# Designing a minibinder against a DUF371 protein

The target was a DUF371 domain-containing protein from Nitrososphaerota.

Target sequence: MIIEEIEFNGHPEVRAEHKTTMEITMDKHLTEKGDCIIGVNAKIACNTLDDKIKEEIQKDNNKITIEIIVEDMKFKTKAMGSSKLSLKHKKDIVLRKSLFTCTRTVGINAEDAAIDVPRKMINRLRNPNVKGMFRIIIGEIE

Starting binder sequence: SEEATKEFQKLQASQGGLDPNKMVKALTSFLKRAKGKGLSEKELVKIYKKMVRKNFGKKAPKPKQLEMIAYDAADFLFLLEEEEAEENQ

Computed backbone of the complex, before any changes:
């Protein structure tokens, strides 16, 4: 089992209503068009993920678990890796329910998108002083 | 519209057919051009879904899959616009 943990902050404009993706970004600004964004000021992005995590994400059909932790709340979802995921984007990390691959995609065929994150958690993420943790987990948790 | 029909015919001629990446990229080019001609993204997505179902029949992605392709194309358009802005700095 290997884990990447990525801190991010909330933002007053977080909506998290997008039906097919969810995103964290290193940018500090968010507009109403960022319907998939759940957090800002992420500490790293696709291109700065640990090399061992990148290698596992880039394996076709490799199972990925994503956990989002905000205060005492945890949300868990699953996705798949792909050899088509370049992981070159410098600012963003995106999880997709579809099979589309681009430079900011970290996982495809995801079970959940931004709209599926519990509203209680999203409500807290509208506070810019609230911190979240985005965890990318590969392998079984014992 | 006539322009929407031409873009759809380009998608049909694609060697990848129903390849998700090719469909997203083709629709993204279509949305970018149409945005400049005054049609809304929602209007173009509705036309796209109708035309794909009409022209592909049983081979067309199901309505839910077409919706996901449309959302991916809108997202990819944003990414391309962001990359273009960074290249021009």
């Amino acid at each position: 089992m290997i884990i990447e943990e990525i801190e991010f902050n909330g933002h007053p404009e977080v909506r998290a209503e997008h039906k097919t993706t969810m995103e964290i970004t290193m940018d500090k600004h968010l507009t109403e068009k960022g319907d998939c964004i759940i957090g800002v000021n992420a500490k790293i992005a696709c291109n700065t993920l640990d090399d061992k995590i990148k290698e596992e994400i880039q394996k076709d059909n490799n199972k990925i678990t994503i956990e989002i932790i905000v205060e005492d709340m945890k949300f868990k979802t699953k996705a798949m890796g792909s050899s088509k995921l370049s992981l070159k984007h410098k600012k963003d990390i995106v999880l997709r329910k579809s099979l589309f691959t681009c430079t900011r995609t970290v996982g495809i065929n995801a079970e959940d998108a931004a709209i599926d994150v519990p509203r209680k958690m999203i409500n807290r993420l509208r506070n810019p002083n609230v911190k979240g943790m985005f965890r990318i987990i590969i392998g079984e948790i014992e | 519209s006539e322009e929407a029909t031409k873009e759809f015919q380009k998608l049909q001629a694609s060697q990848g057919g129903l390849d998700p990446n090719k469909m997203v990229k083709a629709l993204t080019s279509f949305l970018k051009r149409a945005k400049g001609k005054g049609l809304s993204e929602k209007e173009l997505v509705k036309i796209y879904k109708k035309m794909v179902r009409k022209n592909f029949g049983k081979k067309a992605p199901k309505p839910k899959q077409l919706e996901m392709i449309a959302y991916d194309a809108a997202d990819f358009l944003f990414l391309l616009e962001e990359e273009e802005a960074e290249e021009n700095q």

All structures and effects on binding were predicted by a computer model, not measured.

## Binder helix 1 and the target surface around Phe100

The first step changed the binder's Thr5 to Val, at a helix 1 position with no lasting contact with the target. The predicted stability of the complex was essentially unchanged, and the starting design remained the parent sequence, the one on which further changes were made. Valine made no contact either, so trading a hydroxyl for a methyl probably mattered little here.

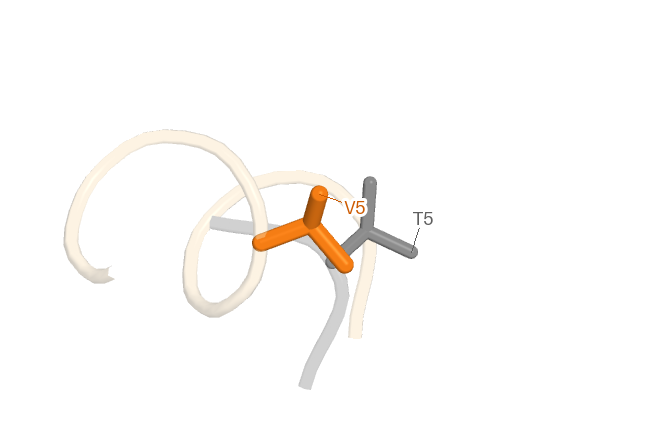
Thr5 to Val, with the old side chain gray and the new one orange; target residues are blue in close-ups, but none is near enough here. These views use one predicted model apiece and draw its polar contacts as dashes; the description keeps to bonds found in a majority of the models.

Step 2 made two changes in helix 4, Asp72 to Gln and Leu79 to Met. Asp72 had formed a salt bridge with target Arg96, hydrogen-bonded to target Ser98 and rested against target Phe100, while Leu79 had touched target Cys102. The variant was expected to be a far weaker binder and was dropped. It could not be placed reliably on the target. Losing the charge opposite Arg96 was a plausible cause, although the two changes were not separated.

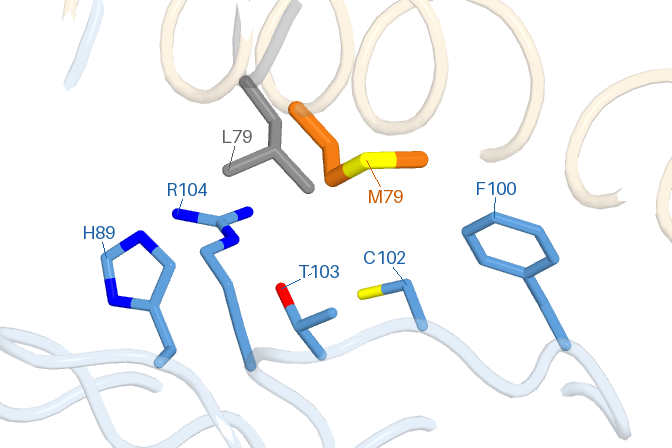
Leu79 to Met, with target His89, Phe100, Cys102, Thr103 and Arg104.

Next came Val24 to Met in helix 2 and Asp75 to Gly in helix 4. Val24 had lain against target Phe100, and Asp75 had paired with target Arg96 and Arg104. Together the changes were predicted to destabilize the complex severely, and neither was kept. No dependable binding arrangement emerged. Glycine removes the carboxylate and tends to loosen a helix, but the longer methionine might also have interfered.

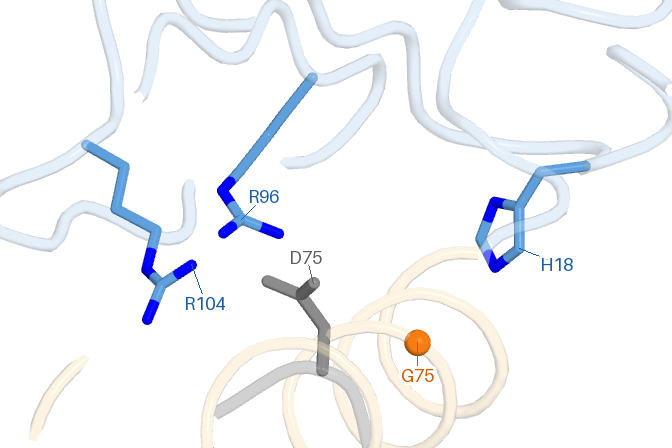
Asp75 to Gly, with target His18, Arg96 and Arg104.

Step 4 combined Val24 to Ile, beside target Phe100, with Glu82 to Gln in helix 4. Glu82 had made a salt bridge with target Lys91 while sitting near the like charges of target Asp27 and Asp92. A much weaker binder was predicted, so the parent sequence stayed. Ile24 still reached Phe100, but Gln82 had no steady partner. The lost attraction may have outweighed any relief from repulsion, or isoleucine may have fitted poorly.

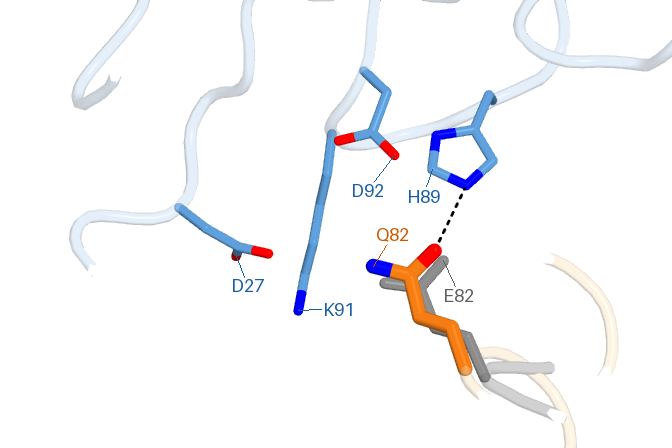
Glu82 to Gln, with target Asp27, His89, Lys91 and Asp92.

In step 5, Asn21 to Glu replaced a helix 2 residue that had hydrogen-bonded to target Thr101, including its backbone. The variant was expected to bind about as well as the parent sequence and was not adopted. Glu21 only grazed Thr101, and binder Pro20 lost its contact with target Leu99, suggesting that these interactions were dispensable.

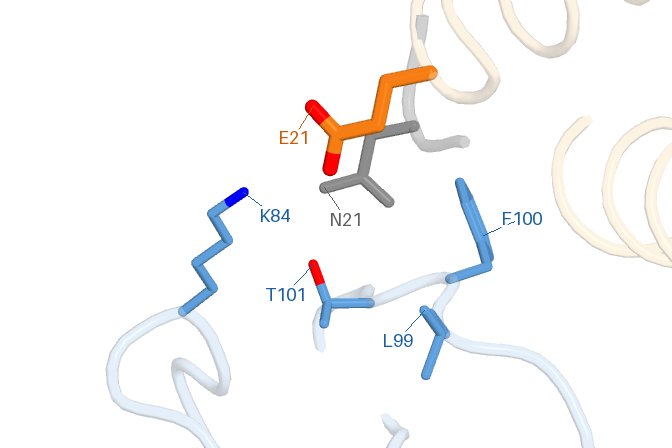
Asn21 to Glu, with target Lys84, Leu99, Phe100 and Thr101.

Step 6 changed Asp72 to Asn and Leu79 to Asp. The aspartate had engaged target Arg96, Ser98 and Phe100, and the leucine target Cys102. This pair was predicted to destabilize the complex greatly and was discarded. Its placement on the target was uncertain. Asparagine keeps aspartate's shape without its charge, while Asp79 put a charge where a nonpolar contact had been; either could have been responsible.

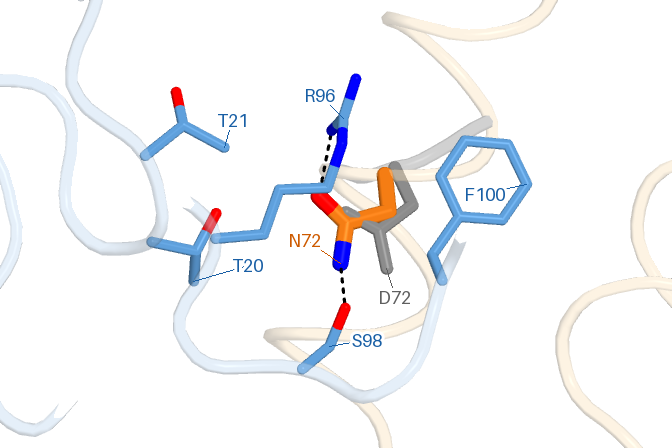
Asp72 to Asn, with target Thr20, Thr21, Arg96, Ser98 and Phe100.

## Binder helices 1 to 3 and the interface margins

Step 7 changed Leu44 to Val in helix 3, where the leucine had no steady contact with the target. The change was predicted to stabilize the complex and entered the parent sequence. Val44 also stayed off the target, but binder Glu41 gained a hydrogen bond to target His18. The smaller side chain may have acted indirectly, by letting helix 3 settle differently.

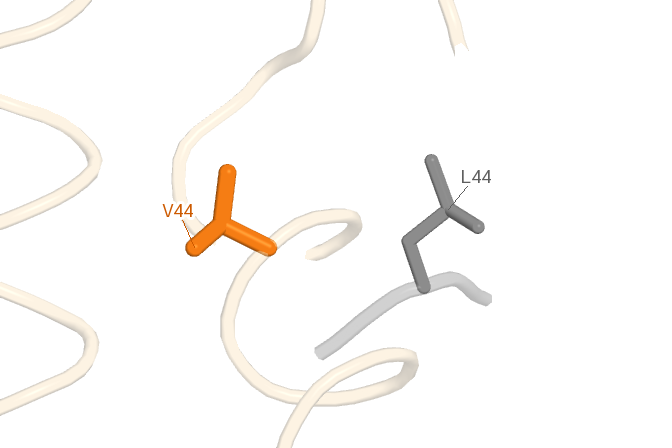
Leu44 to Val, with the old binder overlaid on the new pose and no target residue near enough to draw.

Ala4 to Glu in helix 1 and Gln65 to Met in helix 4 followed in step 8. Neither original residue had engaged the target. The result was expected to be a weaker binder and was set aside. The new side chains found no partners, while binder Asn21 lost a contact with target Phe100 and binder Glu41 its bond to target His18, pointing to an indirect effect.

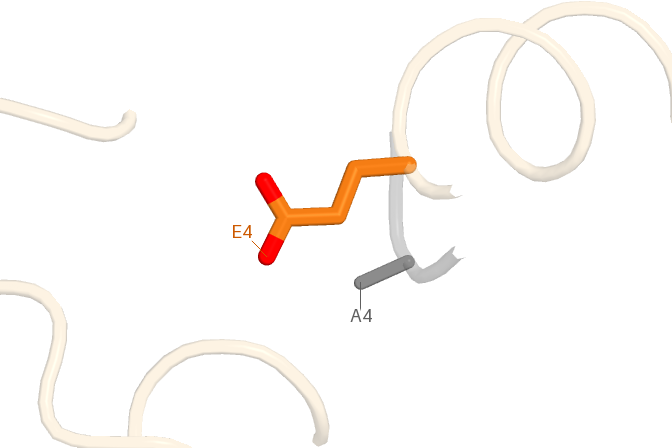
Ala4 to Glu, with no target residue near enough to draw.

Step 9 brought together Asn21 to Leu, Leu39 to Glu in a loop, and Glu86 to Ala in helix 4. On the target, Asn21 had contacted Phe100 and Thr101, Leu39 had brushed Lys33, and Glu86 had paired with Lys90 and Lys91. Strong destabilization was predicted, and the parent sequence stood. Leu21 lay against target Leu99 and Phe100, but Glu39 and Ala86 held no contacts. Binder Glu82 gained a hydrogen bond to target His89, while Glu41 lost its bond to target His18. The missing salt bridges may have contributed, though no change was isolated.

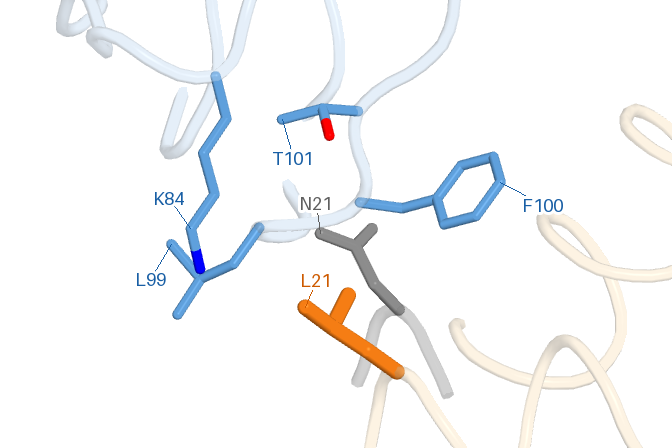
Asn21 to Leu, with target Lys84, Leu99, Phe100 and Thr101.

In step 10, Met23 to Leu and Ala34 to Val altered two helix 2 residues without lasting target contacts. The variant was expected to be a far weaker binder and was not kept. It had no reliable docked position, and contacts did not explain why. The branched side chains might have disturbed the binder's own packing.

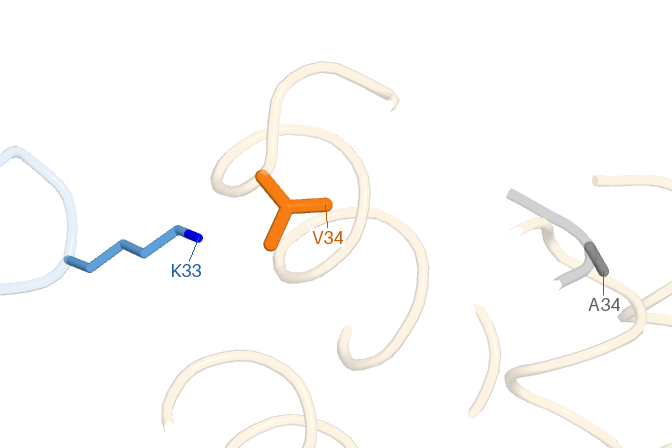
Ala34 to Val, with the variant overlaid on the earlier pose and target Lys33 shown.

Step 11 made the change Ala4 to Glu alone, at a position away from the target. It was predicted to destabilize the complex, leaving the parent sequence as it was. Glu4 made no contact, yet binder Asn21, Glu41 and Met68 lost touch with target Phe100, His18 and Lys97, respectively. In this background, the change could by itself have accounted for step 8.

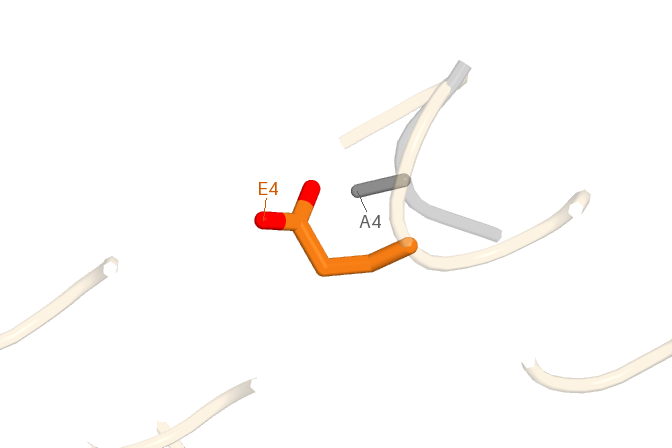
Ala4 to Glu, with the old binder overlaid on the new pose and no target residue in range.

Step 12 joined Ala4 to Glu with Gln9 to Phe and Asn21 to Lys. The two helix 1 residues had no steady target partners, whereas Asn21 had contacted target Phe100 and Thr101. This design was expected to be a stronger binder, and all three changes were carried forward. None of the new side chains engaged the target, but the binder shifted. In helix 1, Phe8 now met target Phe100, and Leu11 met target Leu99 and Phe100. Binder Val24 left Phe100, and binder Glu86 lost its salt bridge to target Lys90. Better coverage of the hydrophobic patch probably explained the gain. No single change could be credited, and Glu4 was either outweighed or tolerated in its new setting.

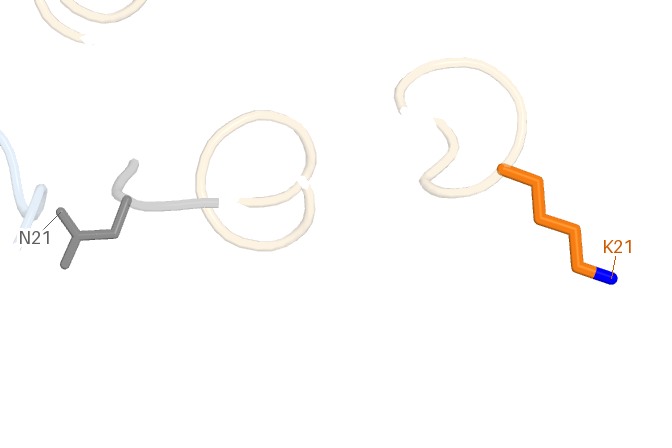
Asn21 to Lys, with the old binder overlaid on the new pose and no target residue in range.

## Binder helix 4 and target His18, Lys19 and Thr20

Step 13 paired Lys6 to Glu in helix 1 with Tyr71 to Phe in helix 4. Lys6 had no target partner, and Tyr71 had rested on target His18 and Thr20. The pair was predicted to stabilize the complex and joined the parent sequence. Phe71 kept both contacts, while Glu6 made none. The tyrosine hydroxyl thus seemed unnecessary, although the gain could have come from either the less polar ring or the charge reversal.

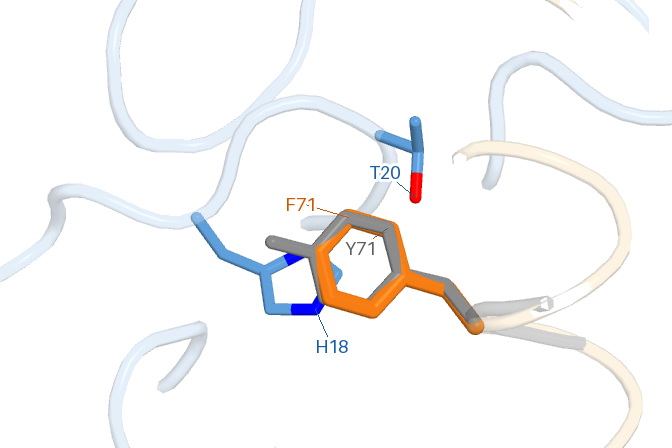
Tyr71 to Phe, with target His18 and Thr20.

Glu67 to Asp, in step 14, shortened a helix 4 side chain that had formed a salt bridge with target Lys19. Predicted binding hardly moved, and Glu67 was retained. Asp67 scarcely reached the lysine, which suggested that this bridge added little.

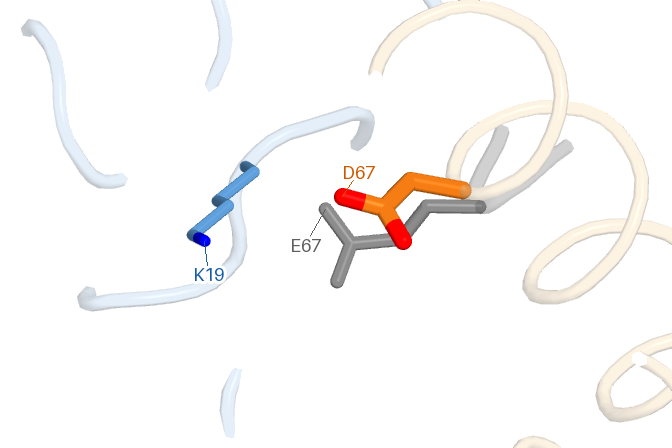
Glu67 to Asp, with target Lys19.

Step 15 changed Phe71 to Gln, removing the ring that had lain on target His18 and Thr20. A weaker binder was expected, so phenylalanine stayed. Gln71 touched both residues and added a hydrogen bond to Thr20, but binder Glu67 and Glu81 lost their salt bridges to target Lys19 and Lys33. A broad aromatic face apparently seated the helix better than a flexible amide, even one that made an extra bond.

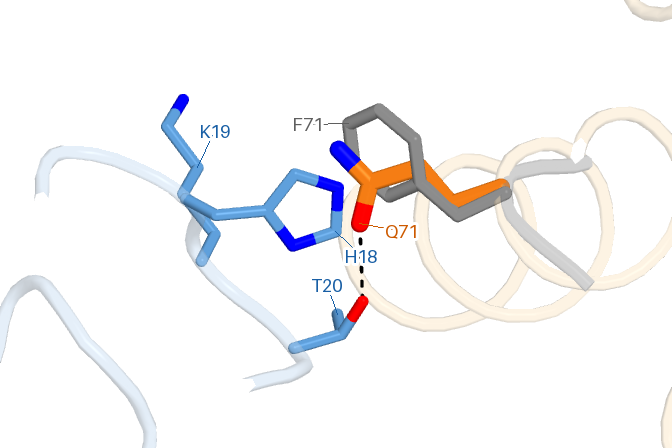
Phe71 to Gln, with target His18, Lys19 and Thr20.

## Around target Arg96 and Arg104

Step 16 combined Asp72 to Asn with Leu77 to Phe in helix 4. Asp72 had contacted target Arg96, Ser98 and Phe100, while Leu77 had no steady target contact. The changes were predicted to destabilize the complex sharply and were dropped. No trustworthy bound structure was obtained. Loss of the charge was again a likely cause, although a bulkier residue 77 might have strained the fold.

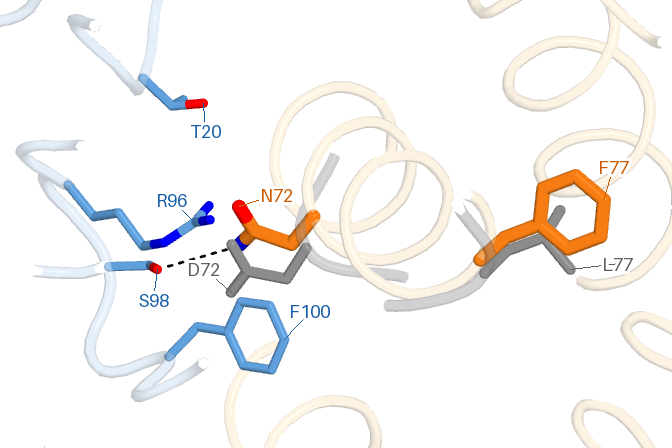
Asp72 to Asn and Leu77 to Phe, with target Thr20, Arg96, Ser98 and Phe100.

In step 17, Leu11 to Lys accompanied Asp72 to Tyr. Leu11 had covered target Leu99 and Phe100, and Asp72 had held target Arg96, Ser98 and Phe100. Expected to be a much weaker binder, the variant was discarded. Its position on the target was unresolved. A charge facing the hydrophobic patch and a large neutral ring facing the arginine could each have been costly.

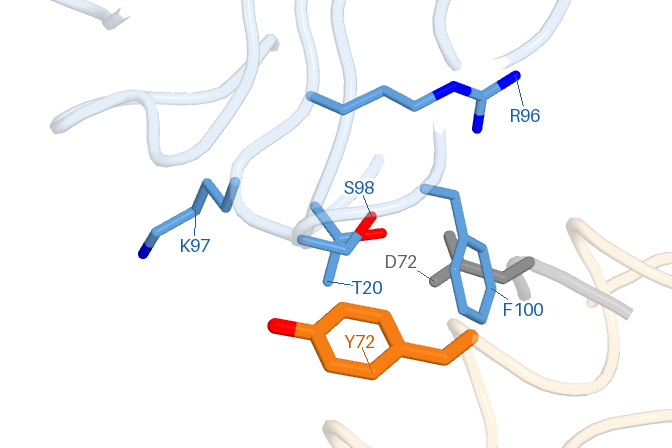
Asp72 to Tyr, with target Thr20, Arg96, Lys97, Ser98 and Phe100.

Step 18 changed Asp75 to Glu, lengthening the side chain that had bridged target Arg96 and Arg104. This was predicted to destabilize the complex, and aspartate was kept. Glu75 preserved both bridges and also touched target Phe100, but binder Glu81 lost its pairing with target Lys33. The extra methylene may have nudged helix 4, implying that length mattered even with the charge intact.

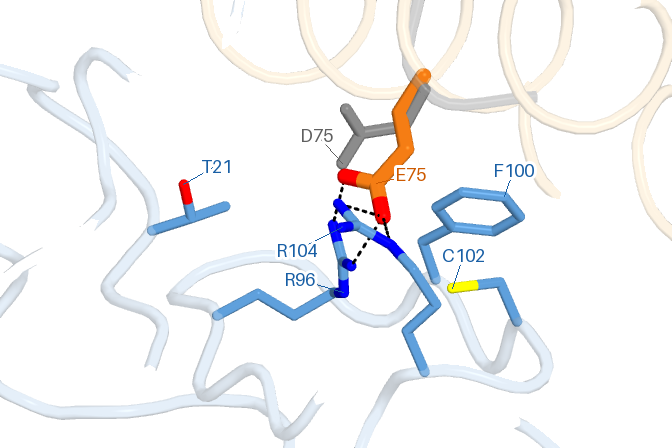
Asp75 to Glu, with target Thr21, Arg96, Phe100, Cys102 and Arg104.

## The whole interface

The best design came from step 13 and was expected to be a far stronger binder than the starting sequence. It carried Ala4 to Glu, Lys6 to Glu, Gln9 to Phe, Asn21 to Lys, Leu44 to Val and Tyr71 to Phe, and its interface was modelled with confidence.

Final binder sequence: SEEETEEFFKLQASQGGLDPKKMVKALTSFLKRAKGKGLSEKEVVKIYKKMVRKNFGKKAPKPKQLEMIAFDAADFLFLLEEEEAEENQ

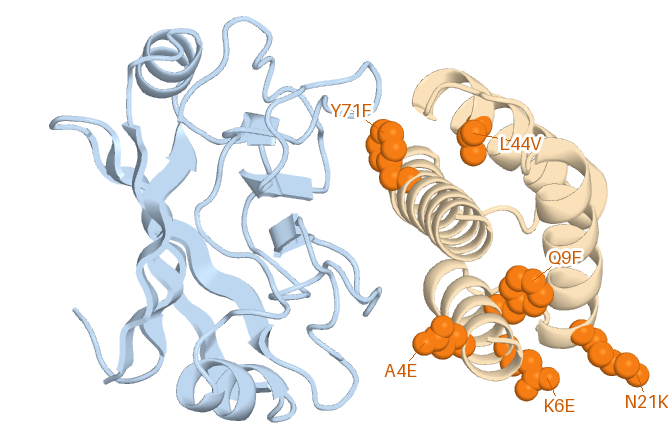
The final complex, with the target pale blue, the binder pale orange and the side chains that differ from the start as orange spheres.

The predictions favored short acidic side chains at binder positions 72 and 75, both facing target Arg96 and the latter also Arg104. They also favored an aromatic ring at position 71 against target His18 and Thr20, and hydrophobic cover for the target's Leu99 and Phe100 patch, supplied by binder Phe8, Leu11 and Phe76. Binder Met68 added packing against target Thr20, Lys97 and Ser98.

Around this core, binder Gln15, Glu41 and Glu82 hydrogen-bonded to the target's Leu99 backbone, His18 and His89, respectively, while binder Phe78 and Glu81 engaged target Lys33. The salt bridge to target Lys19 and the original hydrogen bonds to target Thr101 appeared expendable.

The predictions argued against lengthening Asp75 or exchanging the ring at position 71 for an amide. Every variant lacking Asp72 or an acid at position 75 was predicted to bind far more weakly, though each carried a second change. Positions outside the interface also called for care, since changes there moved predicted binding in both directions.